A helical surface that mixes exposed aromatic rings with charges of both signs poses an awkward chemical problem: a binder has to cover the greasy parts without stranding the polar groups beside them. Here that surface belongs to bacterial 30S ribosomal protein S23, and the binder is a nanobody. Every structure and binding effect below is computed, and none is measured.

Target: MYTDFTQMPVWKKGMDIAVDVFFISNSLPRKEDYALTSQIRRSAESISANISEGFGRAETKDKTMFYKFSRGYETKNHLIYGNLVRYFELEKTQIIIAQIERLIHELNKIIKTLESNLPPTSHP

Starting nanobody: QVQLQESGGGLVQAGGSLRLSCAASGSSISRYASTWYRQAPGKQREWVATMNLDGRTGYASSVEGRFTLSRDNAKNTVYLQMNSLKPEDTAVYYCNLGRGRVHYWGQGTQVTVSS

The predicted pose of the binder on its target:
């Protein structure tokens, strides 16, 4: 059992994704500062933020909603768009997307386990 | 440090609407996920709705389509718009602001829906 969210592998992976997104977005033109740059960085950081929030929740339905929101689909969408408009190199984009897909897989396992205990009477 | 005050509850006829407010002081609501719970007499506290850190919302099946979360960062307030109210919505409604292990609770506001 984890005693803190920073010990969770999914939290660590979410943070690694956010860091990688920070660096891939460094090369974006300044016209994107308040568009793609801000949107992709916000969505990527929210992955680990939602995992930490889900960890702290007692109610199973509430907890699973946060883990569902932490799966990084929005970040994956921004990465695909950024590559299609030639802001991001394909290889770097695919590396980050592969990390997101691994994260989704692990979060879906956690969500499935939690949902097997609905309604949320699984709390002590 | 953070304090929450719910308001907007009251008595309303079935089919009516109410808007609950959760005013925060001591910190910005934008730093937290916002959650509404409710508890009817003799029942366990029930999750109603959550707005996550990036403003996306989730709702319990019993209220989806009738209740809407929103927030106003300038007023530091979270809102729960409750439409098409039913007698089974009768409960004390509680606001929660949370981030990780840190959670703040309001005192609750009574909602009573008469048939």
């Amino acid at each position: 059992m984890y005693t803190d969210f920073t010990q969770m592998p999914v939290w660590k992976k979410g943070m690694d994704i956010a860091v990688d997104v920070f660096f891939i977005s460094n090369s974006l033109p300044r016209k994107e500062d308040y568009a793609l740059t801000s949107q992709i960085r916000r969505s990527a950081e929210s992955i680990s933020a939602n995992i930490s929030e889900g960890f702290g929740r007692a109610e199973t339905k509430d907890k699973t909603m946060f883990y569902k929101f932490s799966r990084g689909y929005e970040t994956k969408n921004h990465l695909i768009y950024g590559n299609l408009v030639r802001y991001f190199e394909l290889e770097k984009t695919q590396i980050i997307i592969a990390q997101i897909e691994r994260l989704i897989h692990e979060l879906n396992k956690i969500i499935k386990t939690l949902e097997s205990n609905l309604p949320p009477t699984s709390h002590p | 440090q953070v304090q929450l005050q719910e308001s907007g509850g009251g008595l309303v006829q079935a089919g009516g609407s109410l808007r609950l407010s959760c005013a925060a002081s001591g910190s910005s609501i934008s730093r937290y996920a916002s959650t509404w719970y409710r508890q009817a007499p003799g029942k366990q506290r029930e999750w109603v709705a959550t707005m996550n850190l990036d403003g996306r919302t989730g709702y319990a099946s019993s209220v989806e389509g009738r209740f809407t979360l929103s927030r106003d960062n300038a007023k530091n307030t979270v809102y729960l718009q409750m439409n098409s109210l039913k007698p089974e919505d009768t409960a004390v409604y509680y606001c929660n602001l949370g981030r990780g292990r840190v959670h703040y609770w309001g005192q609750g506001t009574q909602v009573t829906v008469s048939s």

Numbering runs sequentially along each chain, without an antibody scheme. The target's helices present Glu53, Asp62, Met65, Phe66 and Phe69, with Arg57 on a loop. Each variant is made from, and compared with, the baseline, meaning the best design so far. Swaps are always in the binder.

With Thr35Val and Gly58Ser, the binder is predicted to grip the target far worse. Thr35 in CDR1 hydrogen-bonds to the target's Arg57, and valine keeps the shape but lacks the hydroxyl. Gly58 in CDR2 grazes the target's Met65 and Phe69. No reliable pose emerges, and either swap could be responsible.

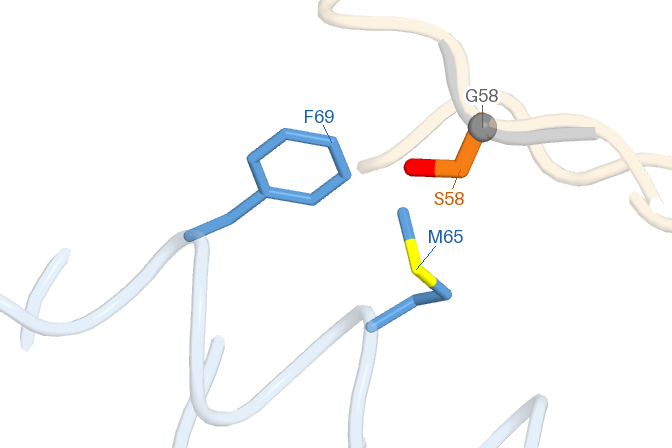
Gly58Ser laid onto the baseline pose near target Met65 and Phe69, with the old side chain gray, the new one orange and target residues blue. Here and below, any dashes link polar atoms that lie close in one sampled model; the text goes by what most predictions agree on, which may be fewer bonds.

According to the prediction, Asp54Val with Gly58Arg makes the binder far worse at holding the target. Valine cannot keep the hydrogen bond from CDR2's Asp54 to the target's Ser46, and arginine brings bulk and charge toward a hydrophobic patch. The model finds no convincing placement.

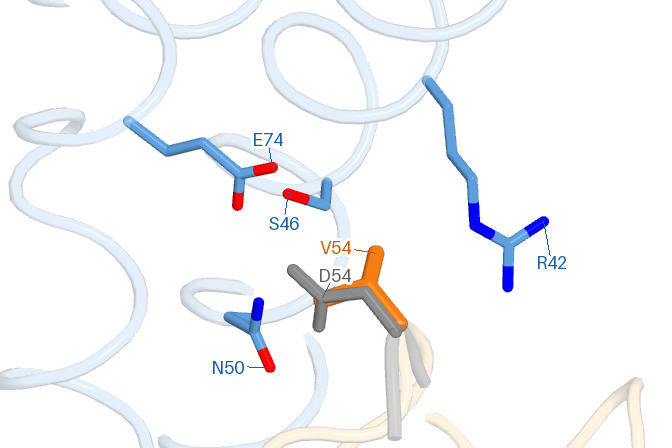
Asp54Val laid onto the baseline pose, with target Arg42, Ser46, Asn50 and Glu74.

The Arg56Gln, His103Gln variant is computed to be the stronger binder. In CDR2, Gln56 still lies against the target's Phe69 but gives up arginine's hydrogen bond to that residue's backbone and its salt bridge to the target's Glu74. In CDR3, His103's packing on the target's Arg57 becomes a light touch by glutamine on Gly56 and Arg57. The binder's Leu53 also leaves the target's Ala49. These losses do not explain the gain, but both glutamines enter the baseline.

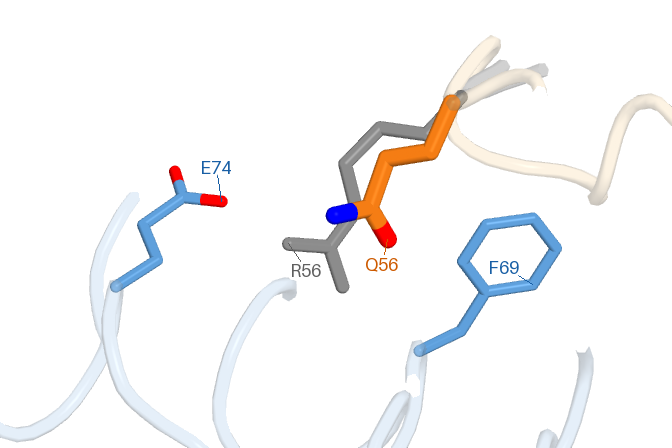
Arg56Gln beside target Phe69 and Glu74.

Here is what Ala33Gln, Arg101Tyr and Gln103Tyr do: they lower predicted affinity sharply, leaving no dependable pose. CDR1's Ala33 rests on the target's Phe66, where glutamine may not fit. The CDR3 swaps add two large rings and remove Arg101's salt bridge to the target's Asp4.

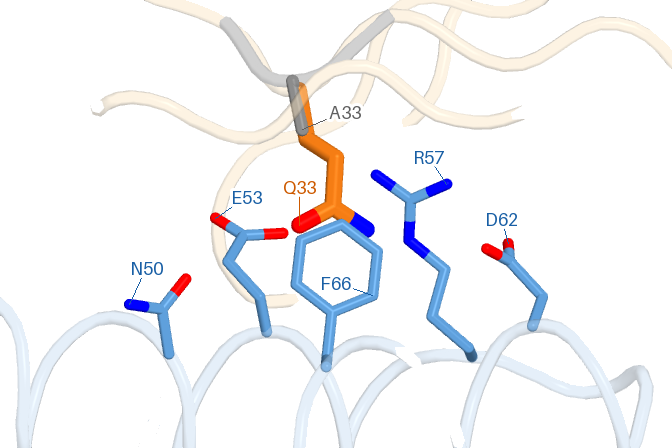
Ala33Gln laid onto the baseline pose, with target Glu53, Arg57 and Phe66.

What happens with Gly58Phe and Gly98Asp is that modelled binding falls steeply. Both glycines sit at the target's surface, Gly58 by Met65 and Phe69, and CDR3's Gly98 by Glu53 and Arg57. The complex becomes uncertain, perhaps because neither spot has room for the new side chain.

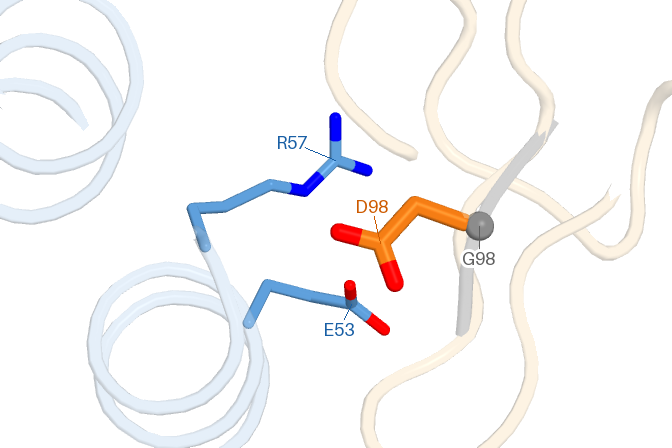
Gly98Asp laid onto the baseline pose near target Glu53 and Arg57.

With Gly98Glu and Gln103Asp, the expected grip is much weaker. Both positions lightly touch the target's Arg57, which might seem to invite acids, but 98 also neighbors the target's Glu53. Repulsion or crowding is plausible, though there is no trustworthy pose to inspect.

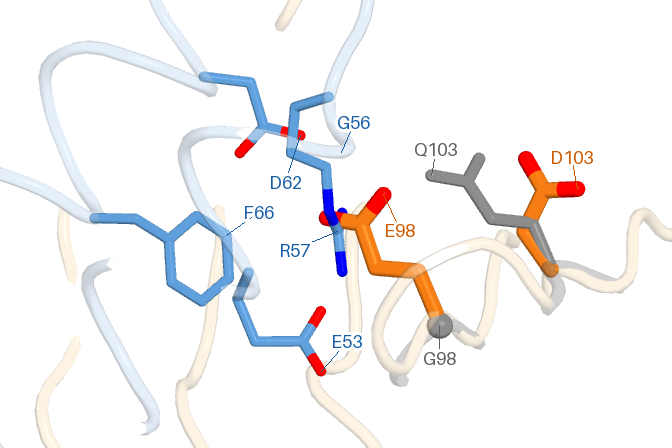
Gly98Glu and Gln103Asp laid onto the baseline pose, with target Glu53, Gly56 and Arg57.

The prediction has Ser34Met, Thr57Ile and Asn96Leu making the binder better at holding the target. Position 34 in CDR1 has no lasting target contact before or after. Ile57 in CDR2 only brushes the target's Phe69, and Leu96 in CDR3 its Arg57, as their predecessors did. Elsewhere, the binder's Ala33 now packs against the target's Glu53 and Arg99's backbone hydrogen-bonds to it, although the binder's Asp54 comes close to the target's like-charged Glu74. The hydrophobic trio may settle the loops indirectly. All three are carried forward.

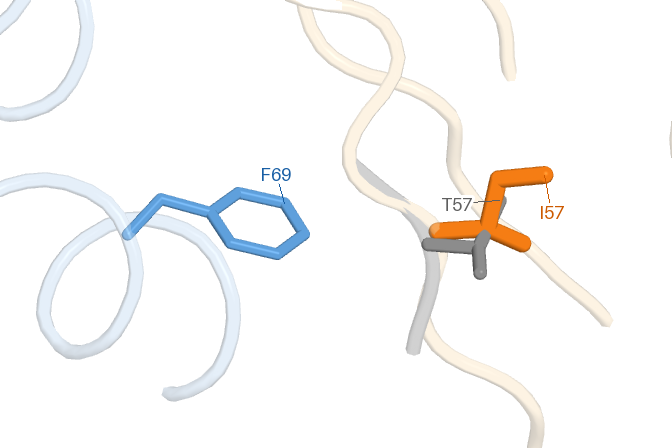
Thr57Ile beside target Phe69.

The Leu96Asp, Gly98Lys variant is predicted to be much the weaker binder. Lys98 forms a salt bridge with the target's Glu53, but also presses against its positively charged Arg57, which Asp96 fails to engage. The binder's Ala33 and Arg99 lose their contacts with Glu53, and the unfavorable approach to the target's Glu74 disappears. The new salt bridge apparently cannot pay for what is disturbed.

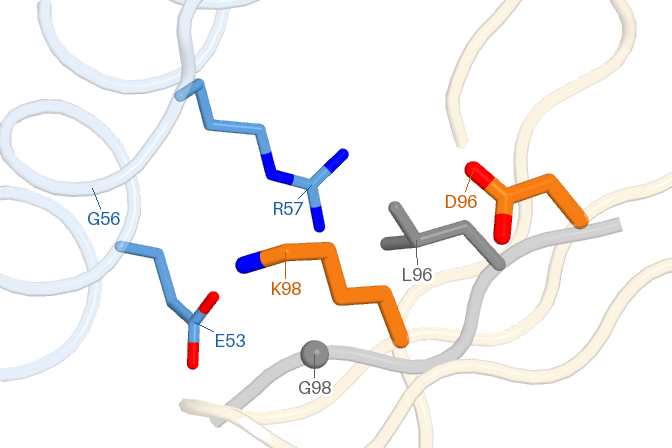
Gly98Lys and Leu96Asp with target Glu53, Gly56 and Arg57.

Together, Thr50Glu, Gln56Arg and Gly100Asn cut computed affinity heavily, and no clear pose remains. CDR2's Thr50 hydrogen-bonds to the target's Asp62 and packs against Phe66, so glutamate would bring acid to acid. CDR3's Gly100 binds the target's Glu53 through its backbone. Arginine at 56, in place of glutamine against the target's Phe69, is the least likely culprit, since the starting design accommodates it.

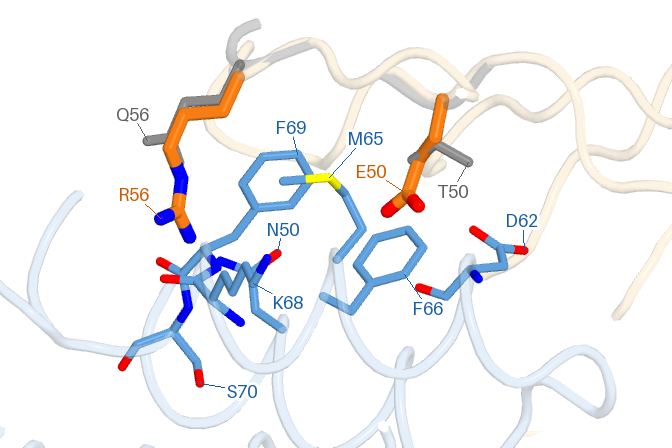
Thr50Glu and Gln56Arg laid onto the baseline pose, with target Asp62, Phe66 and Phe69.

Under Asn52Lys and Leu96Tyr, predicted binding goes far down. CDR2's Asn52 does two jobs on the target, hydrogen-bonding to Asn50 and packing against Phe69, and a long, charged lysine may suit neither. Tyrosine adds bulk near the target's Arg57. The resulting placement is unreliable.

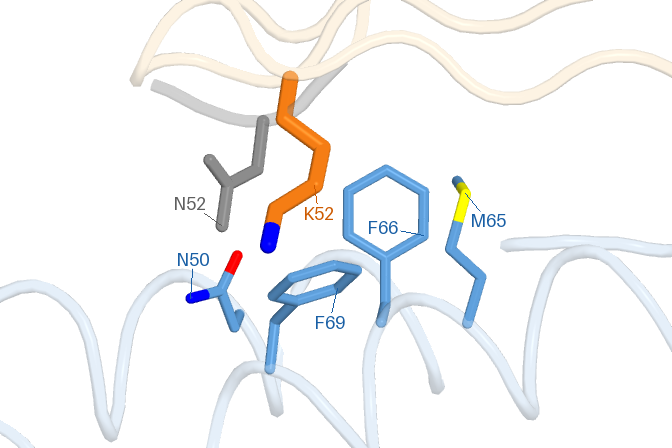
Asn52Lys with target Asn50, Met65, Phe66 and Phe69.

With Ala33Gly, Asn52Gln and Gly98Asn, the modelled grip is far poorer and the pose unresolved. Glycine removes the methyl that meets the target's Glu53 and Phe66. Glutamine keeps the amide that binds the target's Asn50 but holds it one carbon farther out, and Asn98 may crowd the target's Glu53 and Arg57.

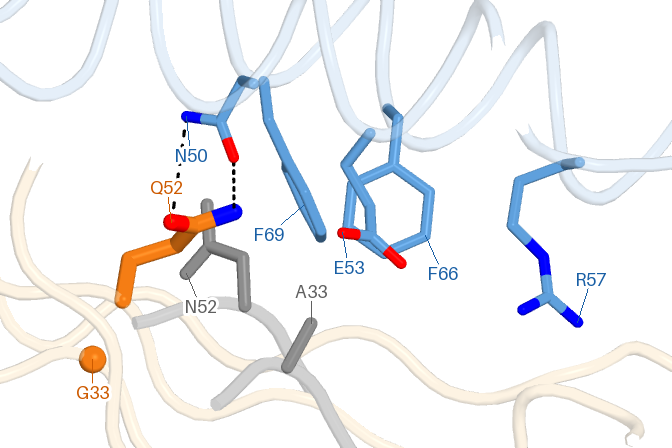
Asn52Gln and Ala33Gly with target Asn50, Glu53, Phe66 and Phe69.

According to the prediction, Asn52Leu with Leu96Phe leaves the binder far less able to hold the target. Leucine is near asparagine's size and could suit the target's Phe69, but cannot hydrogen-bond to its Asn50. Phenylalanine again puts a ring at 96, so the two effects cannot be separated, and no firm pose is found.

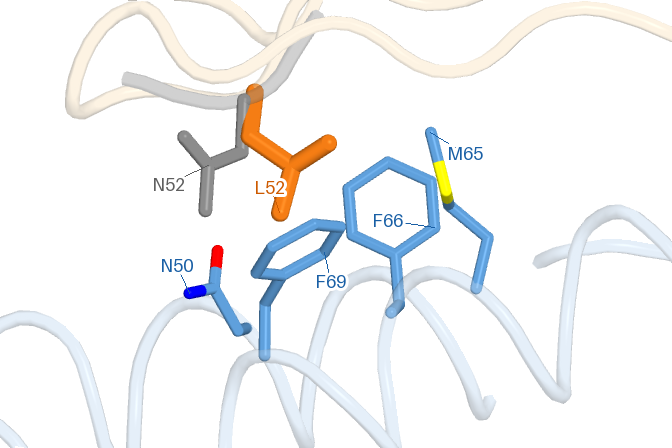
Asn52Leu with target Asn50, Met65, Phe66 and Phe69.

The Thr50Glu, Gly58Ile variant is computed to be a far weaker binder, with no settled placement. Glutamate again replaces the hydroxyl that serves the target's Asp62. Isoleucine matches the greasy character of the target's Met65 and Phe69, but may need space that is not there.

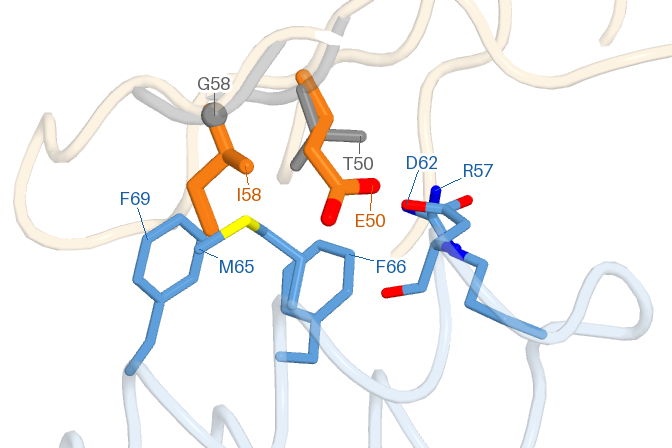
Thr50Glu and Gly58Ile laid onto the baseline pose, with target Asp62, Met65, Phe66 and Phe69.

The effect of Asn52Thr, Gln56Asp and Gly100Asp is a large drop in expected affinity. Threonine may be too short to reach the target's Asn50, while the aspartates bring negative charge to the target's Phe69 ring and its acidic Glu53. These remain inferences, as the model cannot position the binder with confidence.

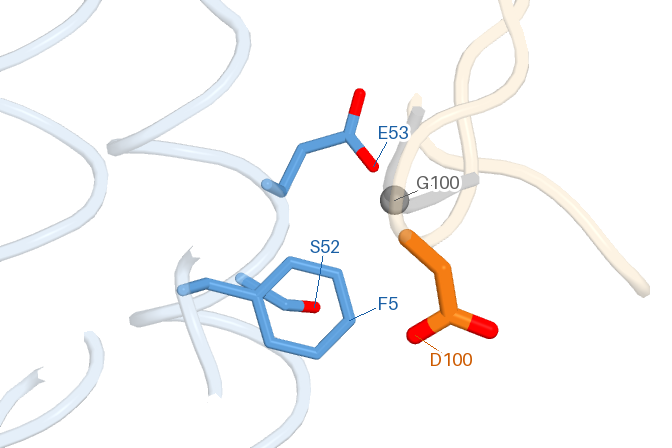
Gly100Asp laid onto the baseline pose, with target Phe5, Ser52 and Glu53.

What happens with Asp54Gly and Gly98Ser is that predicted binding drops a long way. Gly54 loses the hydrogen bond to the target's Ser46, along with the unwelcome proximity to Glu74. Ser98 gains hydrogen bonds to the target's Glu53 and Arg57, yet the binder's Ala33 comes off Glu53, and Gln103 loses a hydrogen bond it makes in the baseline to the target's Gly56 backbone.

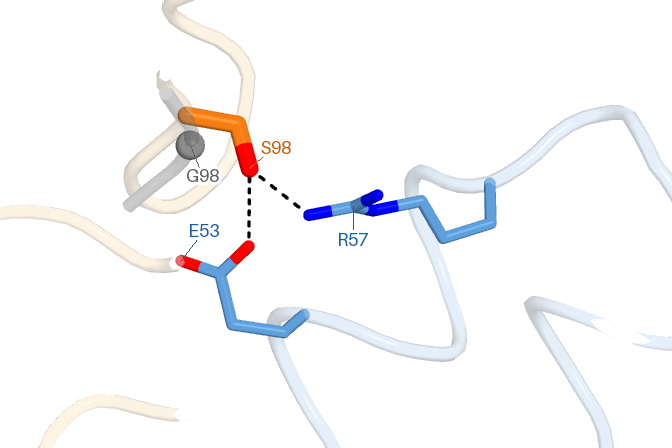
Gly98Ser beside target Glu53 and Arg57.

With Thr35Asp and Gln103Pro, the binder is expected to grip far worse, and its pose is in doubt. Aspartate could in principle pair with the target's Arg57 as Thr35 does, but the target's Asp62 is also close. Proline cannot donate Gln103's hydrogen bond to the target's Gly56 and would constrain CDR3.

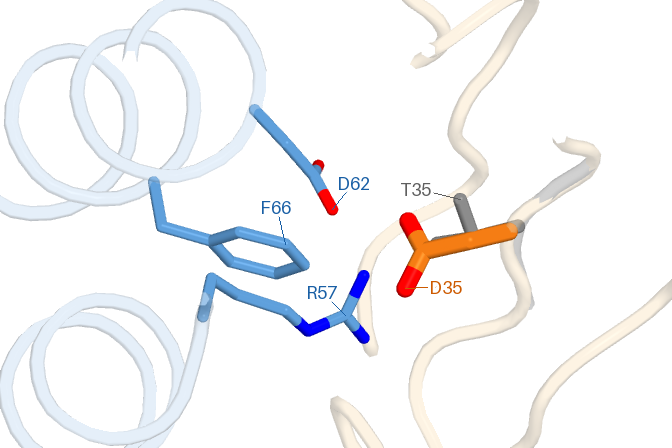
Thr35Asp laid onto the baseline pose, with target Arg57, Asp62 and Phe66.

By the prediction, Gly98Ser and Gly100Ser make the binder worse at holding the target. Ser100 keeps the backbone hydrogen bond to the target's Glu53, and Ser98 adds one to Arg57. Once more the binder's Ala33 separates from Glu53 and Gln103 lets go of the target's Gly56. Both variants with Ser98 show these losses, suggesting that even a small side chain here displaces other contacts.

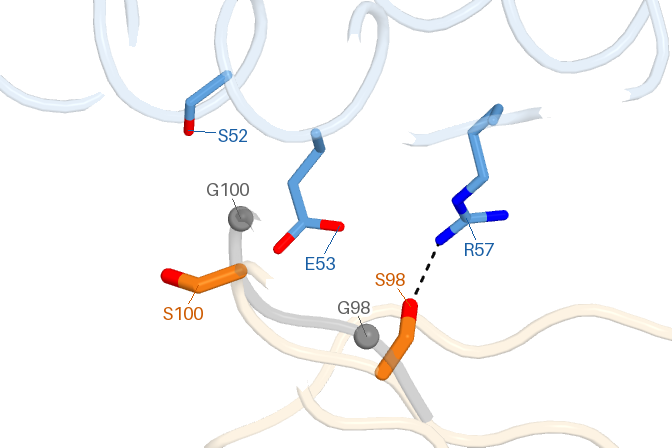
Gly100Ser and Gly98Ser with target Ser52, Glu53 and Arg57.

The Leu53Ala, Arg101Gly variant is modelled as the stronger binder. Position 53 in CDR2 has no consistent target contact with either side chain. Arg101 gives up its salt bridge to the target's Asp4 and its packing on Phe5, leaving a glycine that skims Glu53. The binder's Asp54 is no longer close to the target's Glu74. That relief, or a freer CDR3, may account for the gain, but neither swap is tested alone. Both join the baseline.

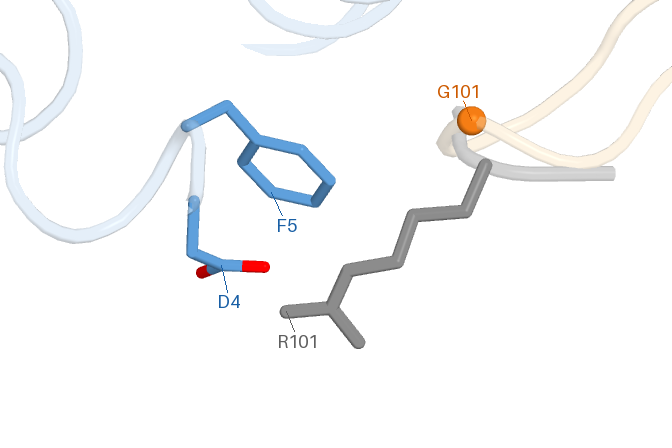
Arg101Gly with target Asp4 and Phe5.

As for Asn52Gly, Gln56Leu and Gly58Ser, they greatly lower predicted affinity and yield no credible pose. Gly52 has no side chain to bond to the target's Asn50 or cover Phe69. Leu56 might replace glutamine's packing on that ring, while Ser58 again fills space beside the target's Met65 and Phe69.

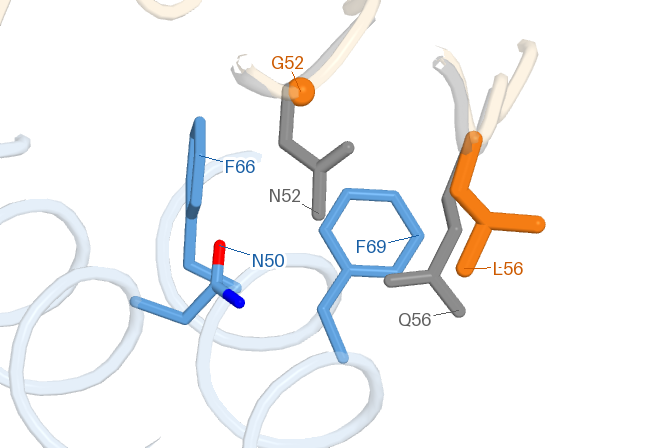
Gln56Leu and Asn52Gly laid onto the baseline pose, with target Asn50, Phe66 and Phe69.

The best design overall carries Ser34Met, Leu53Ala, Arg56Gln, Thr57Ile, Asn96Leu, Arg101Gly and His103Gln. It is predicted to bind far better than the start, with a confidently modelled interface.

Final nanobody: QVQLQESGGGLVQAGGSLRLSCAASGSSISRYAMTWYRQAPGKQREWVATMNADGQIGYASSVEGRFTLSRDNAKNTVYLQMNSLKPEDTAVYYCLLGRGGVQYWGQGTQVTVSS

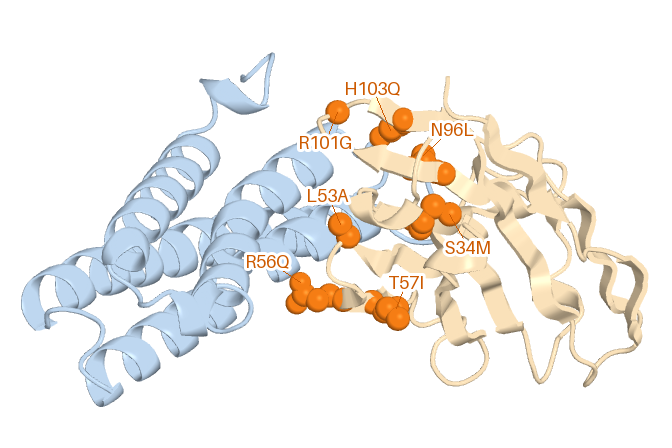
The whole final complex, with the target pale blue, the binder pale orange and side chains that differ from the start as orange spheres.

The predictions favor compact side chains and well-placed hydrogen bonds at the center of this site. The binder's Ala33 packs against the target's Glu53 and Phe66, Thr35 bonds to Arg57, and Thr50 bonds to Asp62 while touching Phe66. Framework Tyr37 and Trp47, never varied, also bond to the target's Asp62, with the tryptophan covering Glu59, Lys61 and Met65. In CDR2, the favored residues are a short amide at 52 for the target's Asn50 and Phe69, aspartate at 54 for its Arg42 and Ser46, and glutamine at 56 against Phe69. In CDR3, the backbones of Arg99 and Gly100 hold the target's Glu53, and Gln103 bonds to the backbone of its Gly56. Hydrophobic residues at binder positions 34, 57 and 96 are favored as a group.

Because the swaps come in combinations, the cautions are patterns rather than single-residue proofs. The predictions disfavor every variant that replaces the binder's Gly58, Gly98 or Asn52, puts an acid at 35, 50 or 100, or puts a ring at 96. Salt bridges from binder positions 56 and 101 appear dispensable, and new polar contacts at 98 are best avoided when they cost the close fit around the target's Glu53 and Arg57.